User: How can a small helical binder grip a surface where acidic side chains crowd around exposed tyrosines? The target is a bacterial Archease domain-containing protein.

Target sequence: MKKEFELLAHTADIKLRVYAQDRAELLRHALMGMFQSVRPQVPGCVVKEGRVLCSHLPISREVAVQSPDFEALLVDFLSEALYLSDVHNEAYFDATIHELDEKHVRATLRGAAITGFEVTEIKAVTYHDLVVRQELDGSWLAEIVFDI

Starting 94-residue minibinder: VEREFERLRRIMNELLNSERLEELVYRFIRRARNKREFLETIYRERFEGYEDRIFDLAERLDGAARERYRRVLRRIRLRFFYRLEYLYDRVAAR

Modelled complex:
Amino acid sequence: MKKEFELLAHTADIKLRVYAQDRAELLRHALMGMFQSVRPQVPGCVVKEGRVLCSHLPISREVAVQSPDFEALLVDFLSEALYLSDVHNEAYFDATIHELDEKHVRATLRGAAITGFEVTEIKAVTYHDLVVRQELDGSWLAEIVFDI
Amino acid sequence: VEREFERLRRIMNELLNSERLEELVYRFIRRARNKREFLETIYRERFEGYEDRIFDLAERLDGAARERYRRVLRRIRLRFFYRLEYLYDRVAAR
Repeated sequence: MKKEFELLAHTADIKLRVYAQDRAELLRHALMGMFQSVRPQVPGCVVKEGRVLCSHLPISREVAVQSPDFEALLVDFLSEALYLSDVHNEAYFDATIHELDEKHVRATLRGAAITGFEVTEIKAVTYHDLVVRQELDGSWLAEIVFDI
Repeated sequence: VEREFERLRRIMNELLNSERLEELVYRFIRRARNKREFLETIYRERFEGYEDRIFDLAERLDGAARERYRRVLRRIRLRFFYRLEYLYDRVAAR
């Protein structure tokens, strides 16, 4: 029987909701949530209550990203981290934001070497149902869908 | 291995350049009847050539390096098309 159609490789998604006091913290918390969602296998770290806990993050990677708006900047920042993760076989669990505006971020990602991911692979950070907003009290919220 | 990933980085940077992407969207959105036709046209004009040229490099890599290279390429492909879709939707909503 010949195939009459092809199914997309991503039949289920991961949706992440992120809370922060400012945009820098929003980027940092989004990064943390993204890598925790796929449960990276990190030698020397423990898994406790579904979360990878490391006492030491020996890896530092510099990131500079330029994008057309802040929503795209959030997506590009996370996408850059995924790129570095693939190239170096690493996962990142913290970041220091050095420079940030509506269209640009410069940061240092902090992480560790991995042997793989336990649960799933993120194929892409998407714009589907993307939410980025500041709340009335000045805090920030984002909702991001990952293609898996 | 490093040379191949450096080439992928340069291709990704060229493909994701914001000004060039917005120009592509404005130029082709008027010619396309819908989002699907738009994305297919951009694939033929811009991305297909890049994918073909770097495919041969992956075959010269071994084992784990080849798999990592293919993952990165797939990821660049998806990132490009999701960005185009985002930009298309913004322009079409005007």

Model: It has to pair with the charges while covering the nonpolar surface between them. Binder helix 4 does most of this, with arginines facing target D69, D76, E80, D86 and E121 and tyrosines lying against target Y127. Helix 1 covers target Y83 and V87, and helix 2 meets target P68. All structures and outcomes here are computed rather than measured, with rankings reflecting how a model judges each predicted interface.

User: With the starting design as the reference, what do S18I and V72R do?

Model: The mutant ranks worse. In helix 2, I18 touches target P68 as serine did. In helix 4, R72 gains a salt bridge to target D86 but gives up valine's contact with target Y83, and binder F5 loses target Y83 and V87. The long arginine may disturb the neighboring packing.

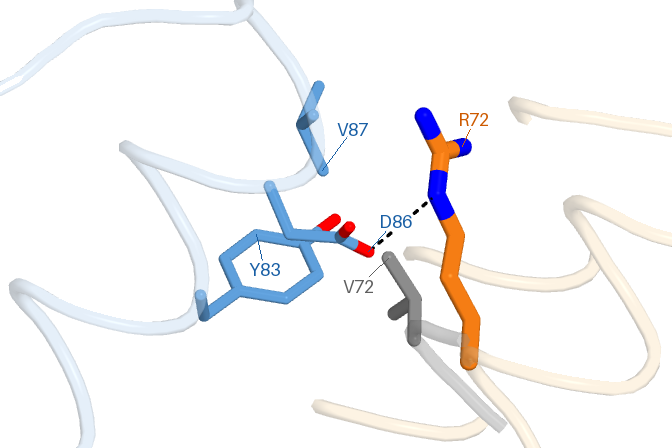
V72R beside target Y83, D86 and V87, with the old side chain gray, the new one orange and target residues blue. Dashes in these pictures mark polar contacts in a single prediction; a bond that most other predictions lack is treated as absent in the text.

User: What about R68A with E85M?

Model: This pair also ranks worse. Binder R68 rests against target D86 and V87 and hydrogen-bonds to the latter's backbone, whereas alanine only grazes the aspartate. Binder position 85 has no stable target contact either way, so shortening R68 is the likelier cause.

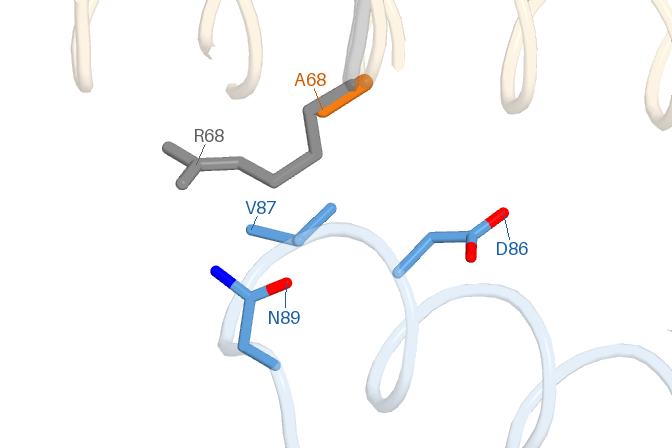
R68A near target D86, V87 and N89.

User: How do R83T and R90K fare?

Model: They rank better, and both enter the reference. Binder K90 preserves the salt bridge to target D69. T83 surrenders arginine's salt bridge to target D76 and hydrogen bond to target Y127, but binder S18, E22 and R79 gain packing against target S67, P68 and D76, respectively. A smaller side chain may let its neighbors settle closer.

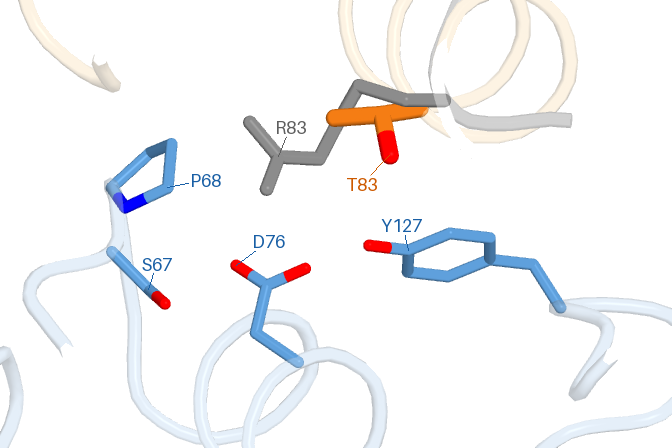
R83T with target S67, P68, D76 and Y127.

User: And F5I with Y82H?

Model: The ranking is worse. In helix 1, I5 keeps contact with target V87 and adds a backbone hydrogen bond to target Y83. Binder Y82 spans target A124, T126 and Y127 and hydrogen-bonds to target D147, while histidine retains only target Y127. The smaller ring probably lacks the reach.

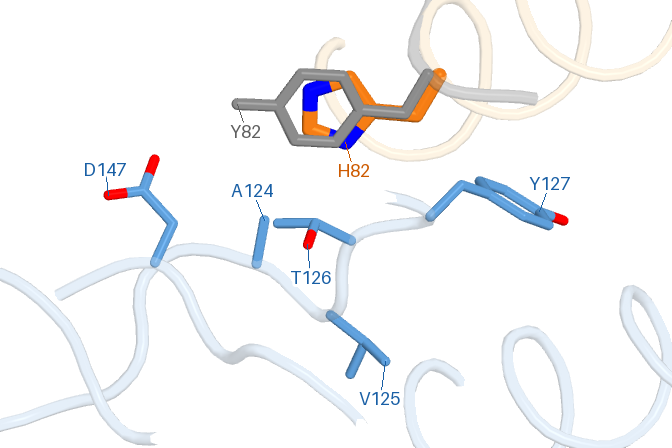
Y82H among target A124, V125, T126, Y127 and D147.

User: What happens with R9K and R79I?

Model: This mutant ranks far worse. Binder K9 keeps arginine's contacts with target E80 and Y83. I79, midway along helix 4, loses the salt bridges to target D76 and E80 and hardly reaches target S79. Facing those acids with a hydrocarbon is the likely cost.

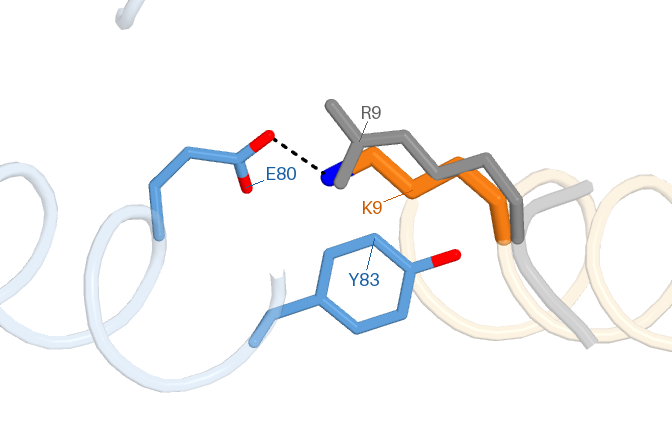
R9K next to target E80 and Y83.

User: What of R79N with Y86F?

Model: It ranks far worse too. Binder N79 hydrogen-bonds to target S79 but has no charge to pair with the acids. F86 stays against target Y127 and meets target E71, yet without a hydroxyl it loses the hydrogen bond to target D69. Either loss could matter.

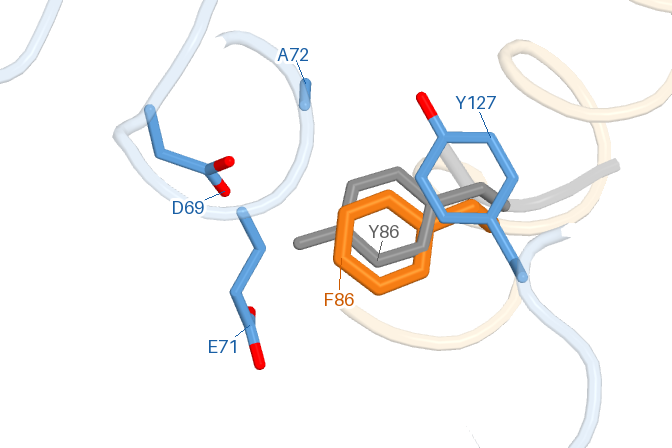
Y86F with target D69, E71, A72 and Y127.

User: Suppose the substitutions are S18K and R79K?

Model: The result ranks far worse. Binder K79 still pairs with target D76 but not target E80. K18 also pairs with target D76, while binder E22 and L87 leave target P68. Lysine may be a poor stand-in for arginine's broad, forked tip, though K18 could share the blame.

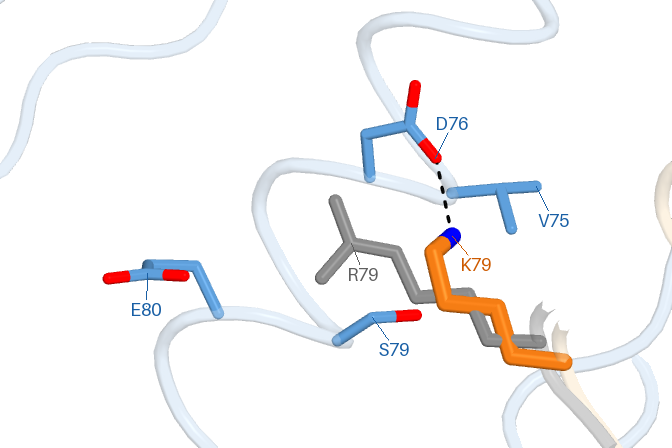
R79K facing target V75, D76, S79 and E80.

User: Where do L87A and K90E land?

Model: Far worse than the reference. Near the end of helix 4, A87 loses leucine's contact with target P68, and E90 puts a negative charge beside target D69, where lysine made a salt bridge. Helix 2 also sheds contacts with that target loop. Repulsion and lost packing plausibly combine.

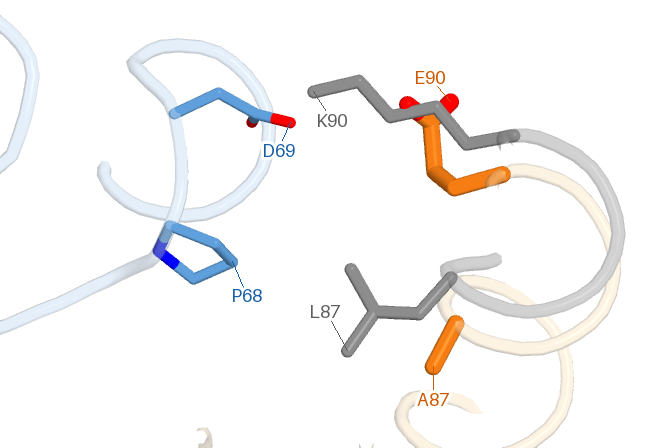
K90E and L87A beside target P68 and D69.

User: How about E22R with Y86V?

Model: That mutant ranks far worse. In the reference, binder E22 touches target P68, and Y86 engages target D69 and Y127. The mutant cannot be placed reliably on the target, so there are no new contacts to explain the drop.

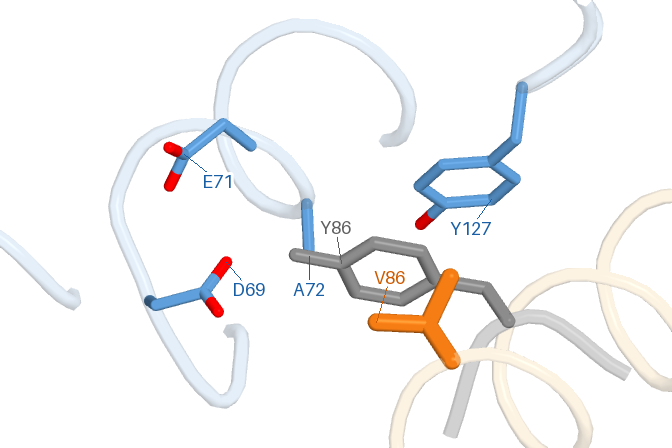
Y86V with target D69, E71, A72 and Y127.

User: What do S18N and V72L give?

Model: A worse ranking. Binder N18 adds a hydrogen bond to the backbone of target Q66. L72 extends valine's contacts to target V87, which binder F5 loses. Leucine may displace its neighbor, but the contacts do not clearly account for the result.

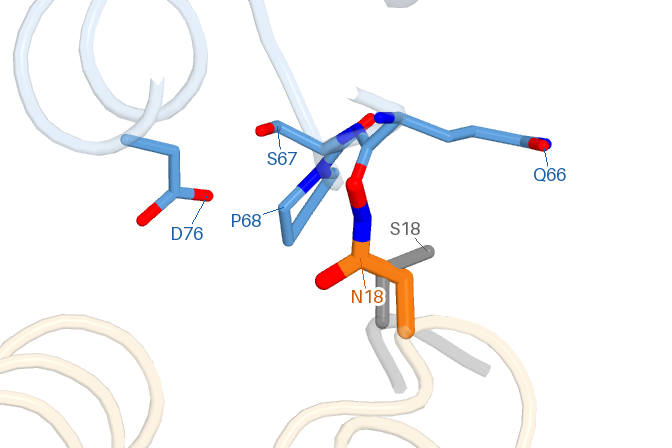
S18N near target Q66, S67, P68 and D76.

User: And V72I with T83R?

Model: Together they rank worse. Binder I72 touches target Y83 and D86 just as valine does. Restored R83 regains its bonds to target D76 and Y127, but binder S18 and E22 lose target P68, and F5 loses target V87. This fits the idea that a long residue at binder position 83 hinders helix 2, although I72 may contribute.

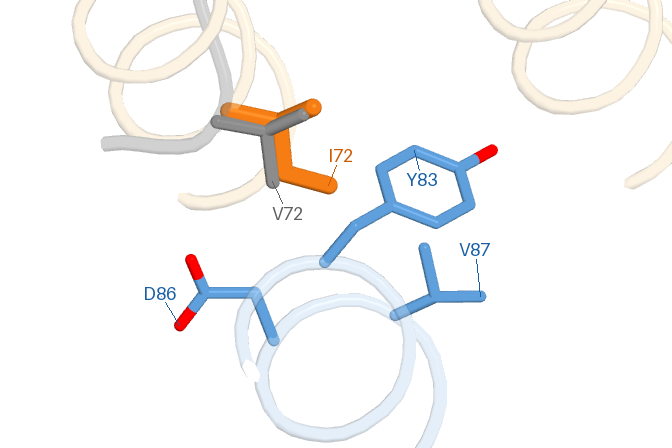
V72I against target Y83, D86 and V87.

User: What follows from R75W and R79K?

Model: The mutant ranks far worse. Binder R75 pairs with target D86 and hydrogen-bonds to the backbone of target L82 and I122. Tryptophan trades these for contacts with target S79 and Y83, while K79 keeps only the bridge to target D76. Aromatic packing apparently cannot replace the lost polar network.

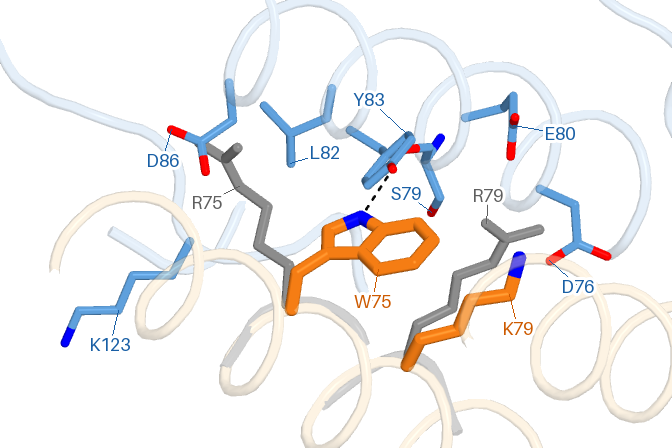
R75W and R79K with target D76, S79, E80, L82, Y83, D86 and K123.

User: How do M12V and R74E compare?

Model: They rank better and are carried into the reference. Binder R74 pairs with target E121 but sits close to the positive target K123. Glutamate forms a salt bridge with that lysine instead, probably relieving repulsion. In helix 1, V12 loses methionine's contact with target Y83, and R9 moves from target E80 to target D86 and V87, so either substitution may help.

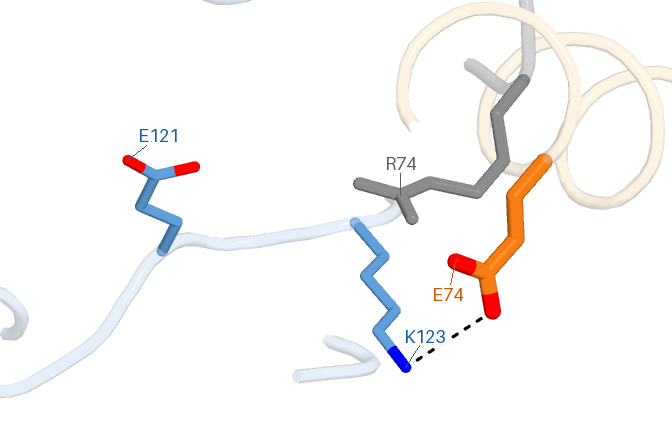
R74E with target E121 and K123.

User: What about E22Q and D52R?

Model: This pair ranks far worse. Binder Q22 still touches target P68, and position 52, in helix 3, has no lasting target contact before or after. The binder shifts on the target, with R9 returning to target E80, but the local contacts do not explain why.

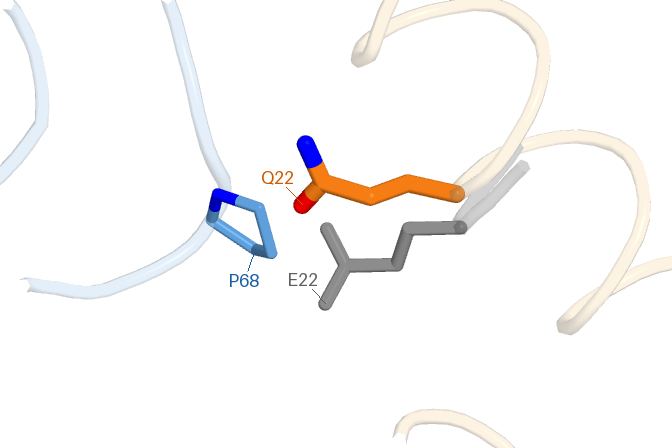
E22Q beside target P68.

User: And N17R with E74Y?

Model: It ranks worse. In a binder loop, R17 loses asparagine's hydrogen bond to the backbone of target Q66. Y74 only brushes target K123, without the salt bridge, and binder R9 again swings back to target E80. Both substitutions remove polar contacts that probably help.

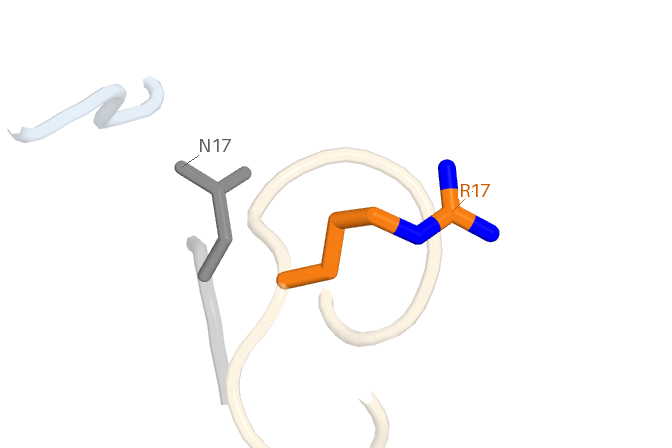
N17R, with the old binder laid onto the new pose and no target residue close enough to draw.

User: Which design ranks best overall?

Model: The one carrying M12V, R74E, R83T and R90K. It ranks far better than the start, and its interface is predicted with confidence.

Its sequence: VEREFERLRRIVNELLNSERLEELVYRFIRRARNKREFLETIYRERFEGYEDRIFDLAERLDGAARERYRRVLERIRLRFFYTLEYLYDKVAAR

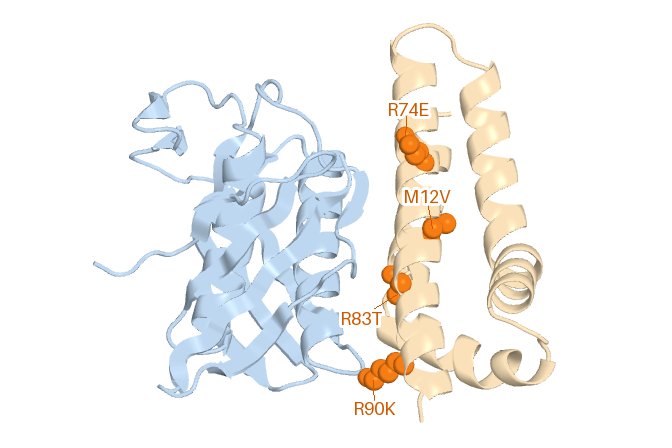
The whole final complex, with the target pale blue, the binder pale orange and side chains that differ from the start as orange spheres.

User: What does this target want from a binder?

Model: The predictions favor a helix 4 that matches charge locally: R75 at target D86 and E121, R79 at target D76, K90 at target D69, and the acidic E74 at target K123. They also favor tyrosines at binder positions 82 and 86, whose rings cover target A124, T126 and Y127 while their hydroxyls can reach target D147 and D69. A small residue at binder position 83 seems to let S18 and E22 settle against target P68, with binder R9 and N17 adding polar contacts to target D86 and Q66.

Because substitutions come in pairs, each preference is an inference. The strongest warning is against replacing binder R79, since every such mutant ranks far worse, even with lysine. The predictions also discourage an acid facing target D69, trimming either tyrosine, and enlarging binder positions 18 and 72.